Reading an antibody interface on a stress-response barrel protein

The starting design is an antibody Fv modelled against one face of a stress-response A/B barrel domain-containing protein from Gammaproteobacteria. All structures and binding effects here are computed predictions, not experimental findings.

Target: MFKRIVLLKSPDAAAVSTLLQELHAFPGQVPGLVAVEVIADSGERSLGFDQGFILTFTDESVLPGWREHPLHAGFRPRLRALCQMLIFDYPHPAPAHQKEDHYAYV

Starting design: VH: DVQLVESGGGLVQPGGSRKLSCSASGFTFSDYNMHWVRQAPEKGLEWVAYINRSGSVKYYADTVKGRFTISRDDPKNTLFLQMTSLRSEDTAMYYCVRDVITSGGSRMDFWGQGTTLTVSS VL: DIVMTQATSSVPVTPGESVSISCRSSKSISASPSNSFLYWFLQRPGQSPQLLIYRASNRASGVPDRFSGSGSGTAFTLTISRLEAEDVGVYYCMQQLEFPYTFGAGTKLELK

Computed backbone of the complex, before any changes:
């Protein structure tokens, strides 16, 4: 798995939150995009980056196709018009140790 | 001084079309988000539409979605509301509203005087 | 849609008194205890709405300090101390947490 975290800073909170709802339709239409999670900070330590989302891809090789995908091409310019963005990418191994038998011995 | 002057209202028949205009002066129009807000006679306020600074992001109230289009012409300092398939429920005073955006958030800080649209047979 | 409720539609007032106007939202409009997306407007007779308070407690430019806002979550109050005759009109609360932006029905202050 490969993950992208995007944190967003914008004075226009309602416009951003409305735009982020479009992401929920992207899994199943974007090859290799497994999941989308829309997030909002409930604290006071985000330096103004109060909204964001997490994309989960099958692997890093999917990213060129994502960059060129029509849904992303339509989404990204509107997001940039509303927000400053922090983008954080990392590999994420499969959660093999999250099975219940691991907890049975703790 | 900041001014927002709406025009283009008047009497129109149900099913008709009308384009409202809002002329802005006294500030850098292209730096601001803009809204339309309406008020039916002797009633409260209803948000109608939003357009961001670049014009790339637009949102509408469900009551007008598919019938109304917000747009802006920044070289002419003008905001528009194109209205089609007008209904009697669209009868209202229409306000052009400036939305100042700062690091502390957005706010509707200046309202025009409004223009009246009457939809009647 | 977030429903904004102003339970009182009209309040008779006398200059010099203190008056409070309540507003409730159908869900929390606070991102944090110190950041609520609640706004107050005054519409004087024959005039356009005027912004008084933004984000629950911040006075807009040029608004006298006799106007103050408080509250968080789902319950908010606008307080006018030492009310003046020019303060009569209809007071609206509004939320900007999400589209559509929604207003309360208004609370009219009128001289006794």
């Amino acid at each position: 798995m490969f993950k992208r975290i995007v944190l967003l800073k914008s004075p226009d909170a309602a416009a951003v939150s409305t735009l982020l709802q479009e992401l929920h339709a992207f899994p199943g239409q974007v090859p290799g995009l497994v999941a989308v999670e829309v997030i909002a900070d409930s604290g006071e330590r985000s330096l103004g980056f109060d909204q964001g989302f997490i994309l989960t891809f099958t692997d890093e090789s999917v990213l060129p196709g994502w960059r060129e995908h029509p849904l992303h091409a339509g989404f990204r310019p509107r997001l940039r018009a509303l927000c400053q963005m922090l983008i954080f990418d990392y590999p994420h191994p499969a959660p093999a140790h999250q099975k219940e038998d691991h907890y049975a011995y703790v | 001084d900041v001014q927002l002057v709406e025009s283009g209202g008047g009497l129109v028949q149900p099913g008709g079309s009308r384009k409202l205009s809002c002329s802005a002066s006294g500030f850098t129009f292209s730096d601001y988000n803009m809204h339309w807000v309406r008020q039916a006679p002797e009633k409260g306020l209803e948000w109608v539409a939003y357009i961001n600074r670049s014009g790339s992001v637009k949102y509408y109230a469900d009551t007008v979605k598919g019938r109304f289009t917000i747009s802006r012409d920044d070289p002419k300092n003008t905001l528009f509301l194109q209205m089609t398939s007008l209904r009697s429920e669209d009868t209202a005073m229409y306000y052009c509203v400036r939305d100042v955006i700062t690091s502390g958030g957005s706010r509707m800080d200046f309202w025009g005087q409004g223009t009246t649209l009457t939809v009647s047979s | 849609d977030i429903v904004m409720t102003q339970a009182t539609s009209s309040v008779p007032v006398t200059p010099g008194e203190s008056v409070s106007i309540s507003c409730r939202s159908s869900k929390s409009i606070s991102a944090s205890p110190s950041n609520s997306f609640l706004y107050w407007f005054l519409q004087r007779p024959g005039q356009s709405p005027q912004l008084l308070i933004y984000r629950a407690s911040n006075r807009a430019s040029g608004v006298p300090d006799r106007f103050s806002g408080s509250g968080s979550g789902t319950a908010f109050t606008l307080t006018i101390s030492r009310l003046e005759a020019e303060d009569v009109g209809v007071y609206y609360c509004m939320q900007q947490l999400e589209f559509p932006y929604t207003f309360g029905a208004g609370t009219k202050l009128e001289l006794k």

Numbering runs sequentially along each chain, not by an antibody convention. Heavy-chain Asn33 and Tyr50 hydrogen-bond to target Asp12, while heavy-chain Ile101 and Ser106 meet target Pro11 in the same loop. Heavy-chain Tyr59 and light-chain Phe37, Phe99 and Tyr101 cover the target helix beginning at Ala13. At the edges, heavy-chain Val57 rests on a second target helix, and light-chain Ser32 and Ser34 reach target Glu44. Each mutant is built from, and compared with, the best design so far.

Q: Say what heavy-chain S56Y with light-chain Y101R is predicted to do to the interaction.

A: It loosens the interaction greatly, and the model cannot place the mutant reliably. Heavy-chain Ser56 only grazes target Arg78 and Ala81, while light-chain Tyr101 rests on target Ala14. Added bulk at the first site or a charge beside alanine at the second could be responsible.

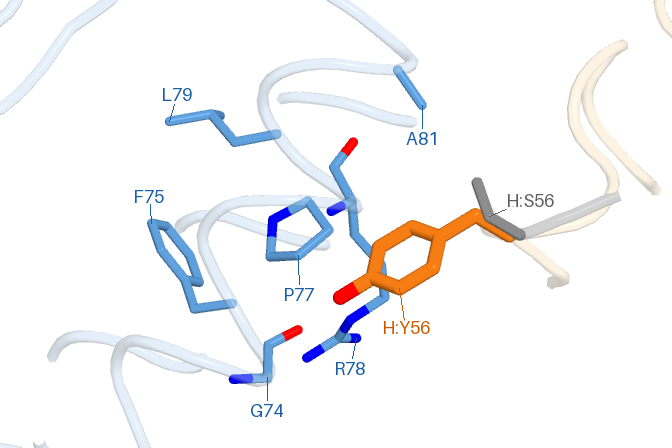
Heavy-chain S56Y overlaid on the earlier pose near target Arg78 and Ala81, with the old side chain gray, the new one orange and target residues blue. The close-ups each come from a single predicted structure, whose polar contacts are dashed; a bond that most other predictions lack is treated as absent in the text.

Q: In what direction, if any, would heavy-chain Y50H with T102V move predicted binding?

A: Steeply downward, with no dependable pose. Heavy-chain Tyr50 hydrogen-bonds to target Asp12 and lies against it and Ala15, whereas heavy-chain Thr102 just brushes target Pro11. The shorter histidine may not reach the aspartate.

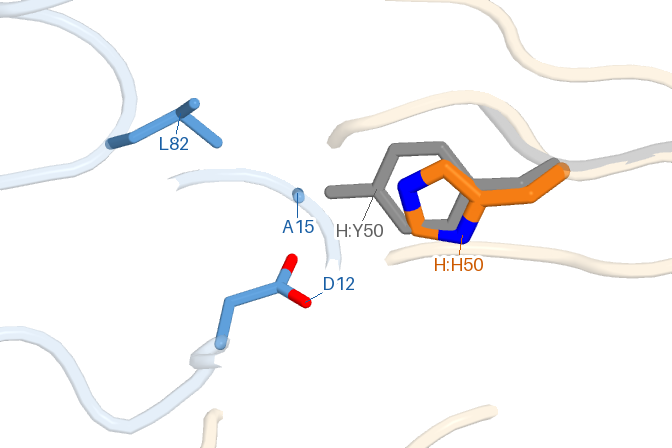
Heavy-chain Y50H overlaid on the earlier pose, with target Asp12 and Ala15.

Q: Consider heavy-chain S106L with light-chain E98L. Is this expected to raise, lower or preserve binding?

A: It lowers predicted binding sharply, leaving the placement uncertain. Heavy-chain Ser106 bonds backbone to backbone with target Pro11, and light-chain Glu98 skims target Ala14. Leucine has the same backbone groups, but its bulk might prevent that close approach to Pro11.

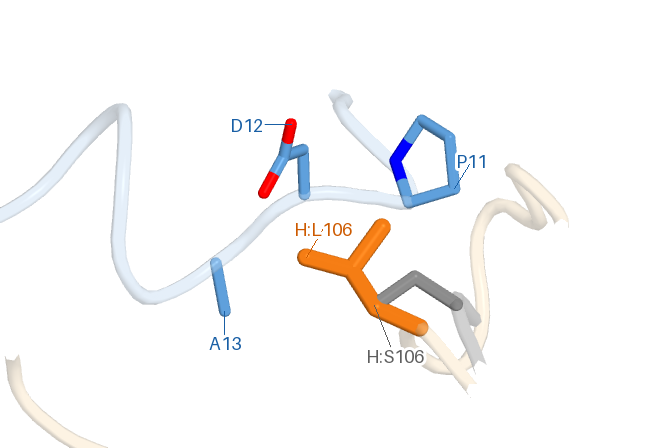
Heavy-chain S106L overlaid on the earlier pose, with target Pro11, Asp12 and Ala13.

Q: Is the mutant with heavy-chain Y50L and I101L expected to keep, gain or lose binding?

A: It is likely to lose much of its binding, and no clear pose emerges. Leucine cannot supply the hydrogen bond from heavy-chain Tyr50 to target Asp12. Reshaping heavy-chain Ile101, which sits against target Pro11, may also contribute.

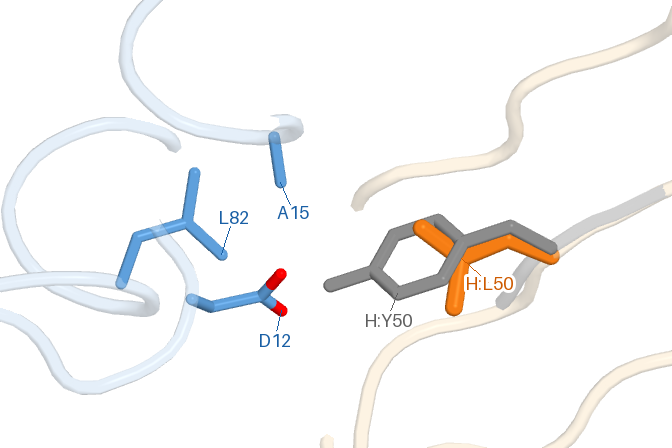
Heavy-chain Y50L overlaid on the earlier pose, with target Asp12, Ala15 and Leu82.

Q: Could heavy-chain Y50M with Y59D give the binder a tighter predicted hold?

A: No, a far looser one, without a trustworthy pose. Methionine lacks the hydroxyl that serves target Asp12. Heavy-chain Tyr59 covers target Ala15 and Thr18 and bonds to the backbone at Ala15 and Leu19, a largely nonpolar patch that probably suits aspartate poorly.

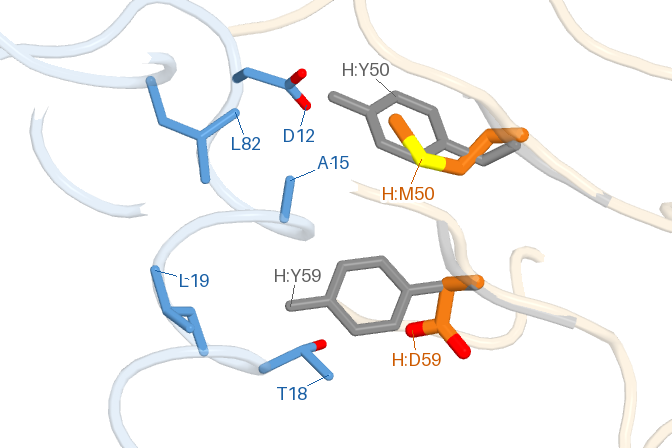
Heavy-chain Y59D and Y50M overlaid on the earlier pose, with target Asp12, Ala15, Thr18 and Leu19.

Q: Say what heavy-chain Y59F with light-chain S32Q and F99Y does to the modelled interaction.

A: It tightens the predicted interaction, and this mutant becomes the best design so far. Heavy-chain Phe59 gives up the backbone bonds but still covers target Ala15 and Thr18. Light-chain Gln32 trades serine's contact with target Glu44 for hydrogen bonds to Asp41, Asp50 and the Gly43 backbone. Light-chain Tyr99 keeps target Ala14 and Ala15 and adds Thr18. These gains apparently outweigh the losses, which include heavy-chain Tyr50's packing against target Asp12, but no single change can be credited.

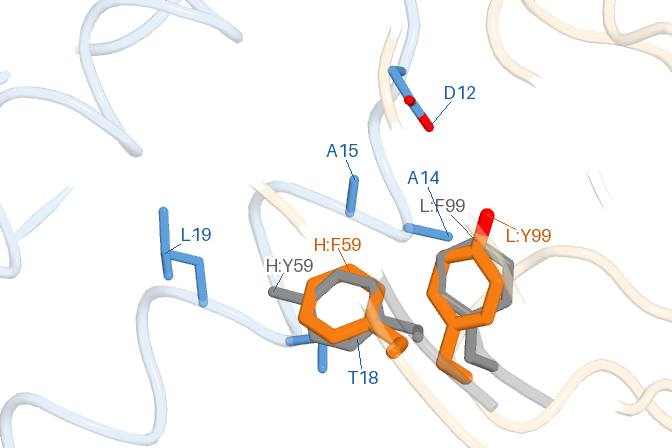
Light-chain F99Y and heavy-chain Y59F beside target Ala14, Ala15, Thr18 and Leu19.

Q: Which way, if any, would heavy-chain V57G with light-chain Q96M move predicted binding?

A: Far downward, with the pose unresolved. Glycine removes the side chain that heavy-chain Val57 sets against target Arg78 and Leu82. That seems the likelier cause, since light-chain Gln96 hardly reaches target Ala14.

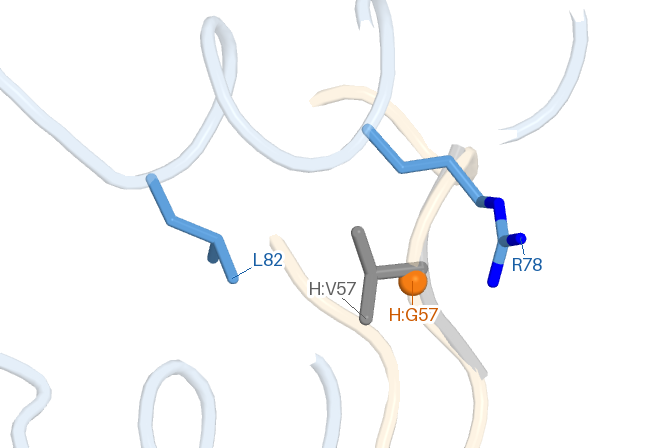
Heavy-chain V57G overlaid on the earlier pose, with target Arg78 and Leu82.

Q: Consider heavy-chain S106Y with light-chain Y99D. Does the model have it raising, lowering or preserving binding?

A: Lowering it severely, with no reliable placement. A large residue again replaces heavy-chain Ser106 at its backbone bond to target Pro11. Meanwhile, a charge replaces the light-chain ring covering target Ala14, Ala15 and Thr18. Either could disrupt the fit.

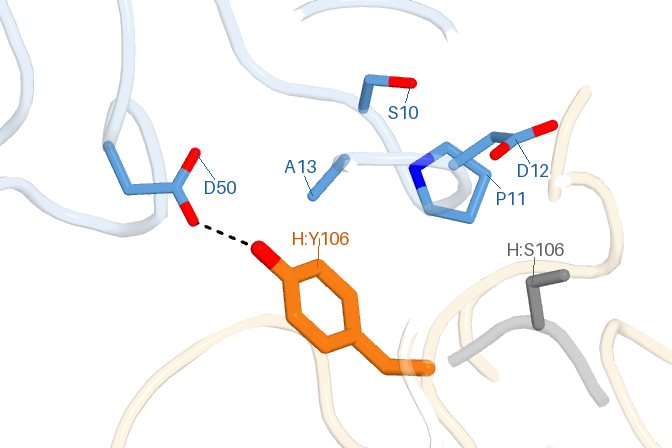
Heavy-chain S106Y beside target Pro11, Asp12 and Ala13.

Q: Should we expect light-chain A31H, P33H and Y99I together to keep, gain or lose binding?

A: The mutant is likely to lose binding. Light-chain His31 finds no lasting partner, where alanine brushed target Asp41, and His33 hydrogen-bonds to target Glu44, where proline simply rested. Light-chain Ile99 retains target Thr18 but loses Ala14 and Ala15, suggesting that a branched side chain covers this helix less well than a flat ring.

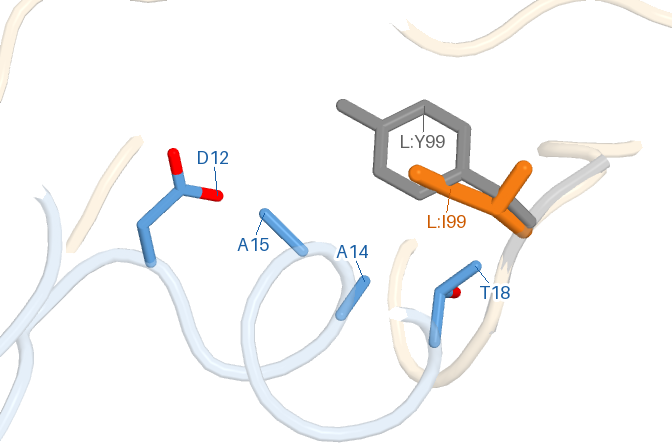
Light-chain Y99I beside target Ala14, Ala15 and Thr18.

Q: Could heavy-chain N52S with light-chain Y99F tighten the predicted hold?

A: No, it becomes much looser, and the pose is uncertain. Heavy-chain Asn52 only skims target Ala81 and Leu82, and light-chain Phe99 already covered target Ala14 and Ala15 in the starting design. The contacts do not explain so large a drop.

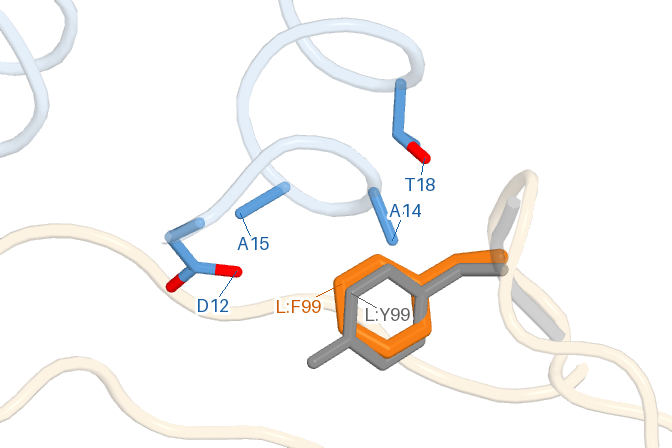
Light-chain Y99F beside target Ala14, Ala15 and Thr18.

Q: Say what heavy-chain S56N and V57A with light-chain F37T are predicted to do to the interaction.

A: They loosen it greatly, and the model settles on no firm pose. Heavy-chain Ser56 is marginal, but heavy-chain Val57 contacts target Arg78 and Leu82, and light-chain Phe37 contacts target Ala13. Shrinking both nonpolar side chains plausibly leaves gaps.

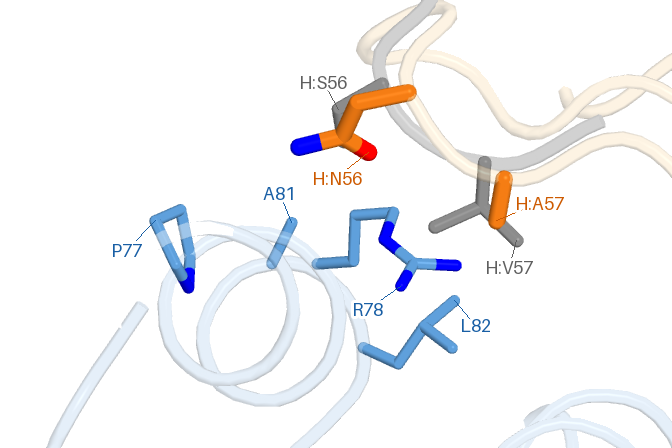
Heavy-chain V57A and S56N beside target Arg78, Ala81 and Leu82.

Q: In what direction, if any, would light-chain L97M with E98I move predicted binding?

A: Upward, making this the best design so far. Light-chain Met97, like the leucine, only grazes target Ala14 and Ser17. Light-chain Ile98 turns glutamate's faint contact into packing against target Ser17 and Thr18. An uncharged, branched side chain may suit this helix surface better, though the pair is not separated.

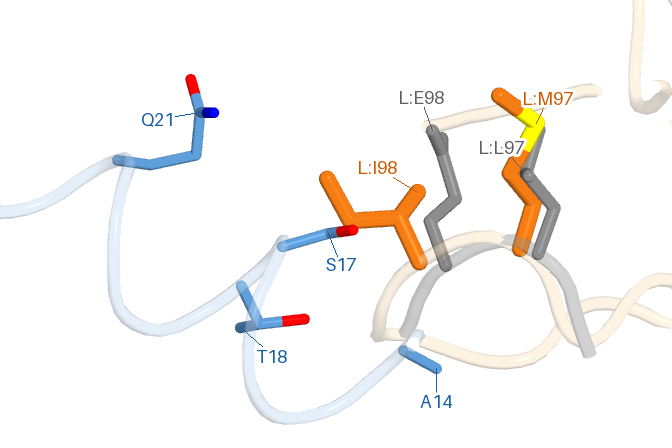
Light-chain E98I and L97M beside target Ala14, Ser17, Thr18 and Gln21.

Q: Consider heavy-chain F59Y with light-chain Y101F. Does it raise, lower or preserve predicted binding?

A: It roughly preserves it, and neither change is kept. Heavy-chain Tyr59 regains its bonds to the target backbone at Ala15 and Leu19, and light-chain Phe101 meets target Ala14 as tyrosine does. Unless the effects cancel, neither hydroxyl matters much.

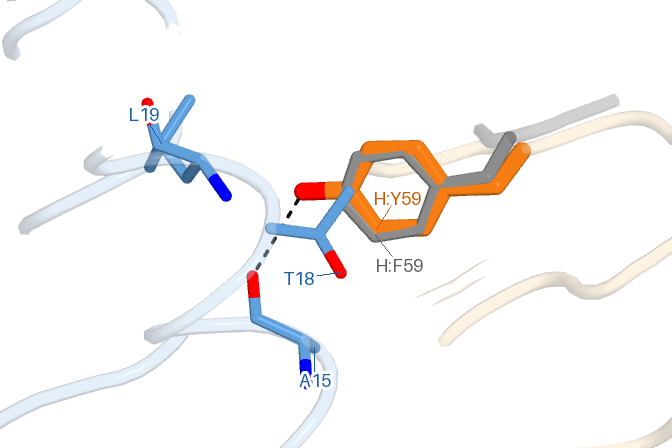
Heavy-chain F59Y beside target Ala15, Thr18 and Leu19.

Q: Is light-chain I98F with Y99G expected to keep, gain or lose binding?

A: A large loss is likely, and the pose cannot be trusted. Light-chain Tyr99 covers target Ala14, Ala15 and Thr18, and its backbone now bonds to Thr18. Glycine removes that cover and may make the loop floppier, while phenylalanine may be too large for Ile98's place against target Ser17 and Thr18.

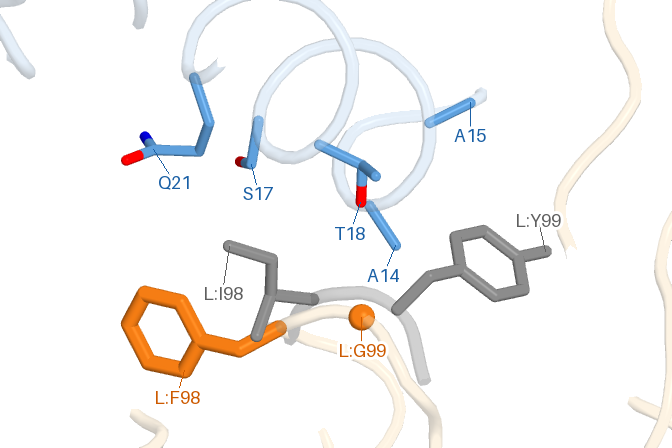
Light-chain Y99G and I98F overlaid on the earlier pose, with target Ala14, Ala15, Ser17 and Thr18.

Q: Could heavy-chain Y50F with light-chain P33D give a tighter modelled hold?

A: No, a far looser one is predicted, with no convincing placement. Phenylalanine keeps the ring of heavy-chain Tyr50 but cannot hydrogen-bond to target Asp12. Light-chain Pro33 lies near target Ser42 and Glu44, so aspartate there could also be repelled.

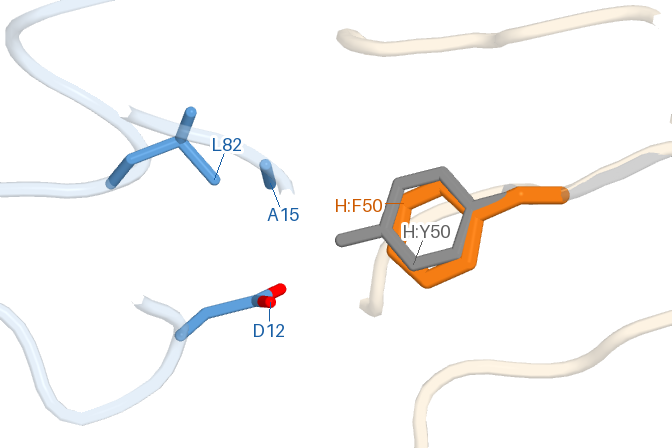
Heavy-chain Y50F overlaid on the earlier pose, with target Asp12 and Ala15.

Q: Say what heavy-chain F59Y with light-chain Q32S and I98E does to the predicted interaction.

A: It loosens it greatly. Heavy-chain Tyr59 recovers its backbone bonds, but light-chain Glu98 loses the packing against target Ser17 and Thr18 and merely brushes Ala14. Light-chain Gln32, by now only loosely near target Asp41, Gly43 and Asp50, gives way to a serine skimming Ser42 and Glu44. Since F59Y was tolerated earlier, the light-chain reversals are the likelier cause.

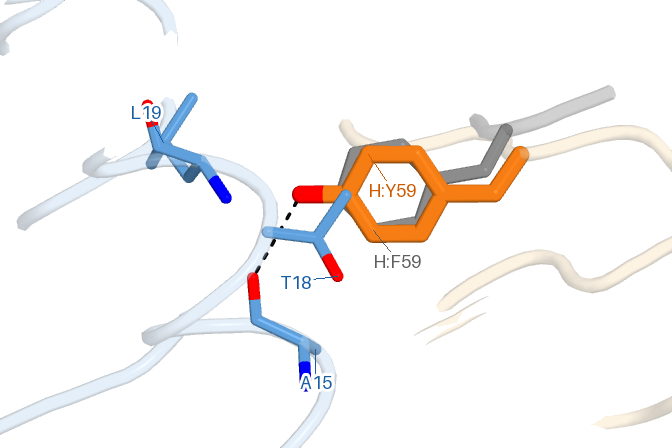
Heavy-chain F59Y with target Ala15, Thr18 and Leu19.

Q: Which way, if any, would light-chain A31M with Y101S move predicted binding?

A: Upward, and this becomes the best design so far. Light-chain Met31 reaches target Gln51, where alanine only brushed Asp41, while light-chain Ser101 gives up tyrosine's contact with target Ala14. Elsewhere, light-chain Gln32 bonds to the target Asp41 backbone and leans on Asp50, and the light-chain Met97 backbone bonds to target Ser17. Longer reach and a slight resettling of the loops may both help.

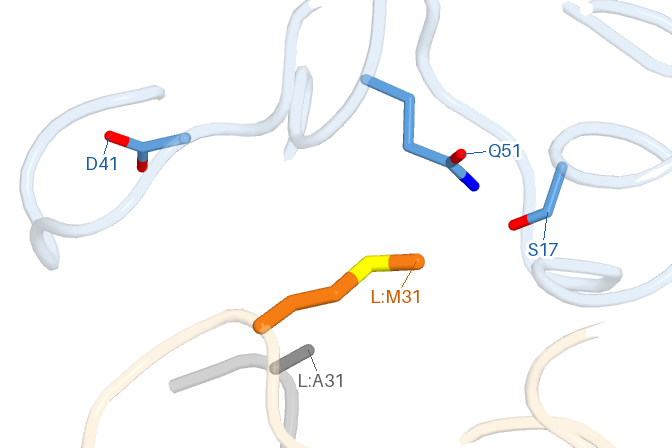
Light-chain A31M with target Ser17, Asp41 and Gln51.

Q: Consider heavy-chain S56I and G105S with light-chain S34A. Do they raise, lower or preserve predicted binding?

A: They leave it about the same and are not kept. Heavy-chain Ile56 sits against target Arg78 more fully than serine, and heavy-chain Ser105 grazes target Pro11 as glycine does. Light-chain Ala34 loses a faint contact with target Glu44, while light-chain Gln32 exchanges packing against target Asp50 for a bond to the Gly43 backbone. These small shifts appear to balance.

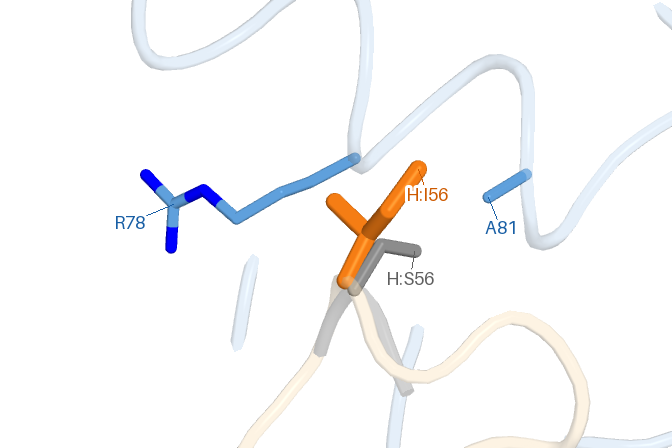
Heavy-chain S56I beside target Arg78 and Ala81.

The best design overall carries heavy-chain Y59F and light-chain A31M, S32Q, L97M, E98I, F99Y and Y101S. Its interface is modelled with confidence, and its predicted binding is far better than at the start.

Final design: VH: DVQLVESGGGLVQPGGSRKLSCSASGFTFSDYNMHWVRQAPEKGLEWVAYINRSGSVKFYADTVKGRFTISRDDPKNTLFLQMTSLRSEDTAMYYCVRDVITSGGSRMDFWGQGTTLTVSS VL: DIVMTQATSSVPVTPGESVSISCRSSKSISMQPSNSFLYWFLQRPGQSPQLLIYRASNRASGVPDRFSGSGSGTAFTLTISRLEAEDVGVYYCMQQMIYPSTFGAGTKLELK

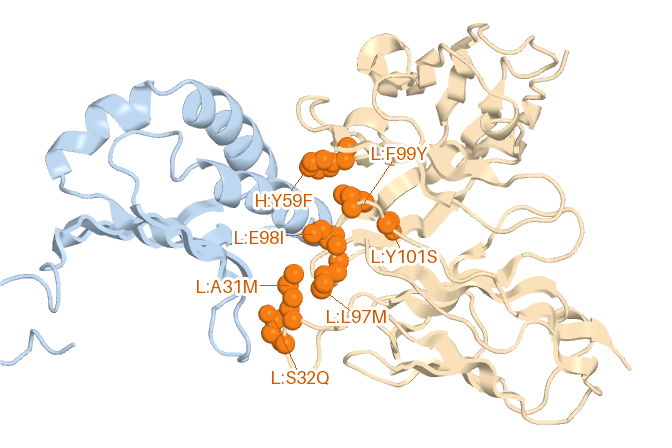
The whole final complex, with the target pale blue, the binder pale orange and side chains that differ from the start as orange spheres.

At the target's Pro11 and Asp12 loop, the predictions favor hydrogen-bonding side chains, heavy-chain Asn33 and Tyr50, supported by nonpolar Ile101 and small Ser106. Along the target helix from Ala13 to Gln21, they favor rings at heavy-chain 59 and light-chain 37 and 99, with isoleucine at light-chain 98 and a backbone bond from Met97. Light-chain 101 need not be aromatic. At the edges, they favor heavy-chain Val57 against target Arg78 and Leu82, light-chain Met31 reaching target Gln51, and polar, uncharged light-chain Gln32 beside target Asp41 and Asp50.

The predictions argue against replacing heavy-chain Tyr50, enlarging heavy-chain Ser106, shrinking heavy-chain Val57, removing the ring at light-chain 99, or facing the Ala13 helix with acidic side chains. Because every mutant combines changes, each of these preferences remains an inference.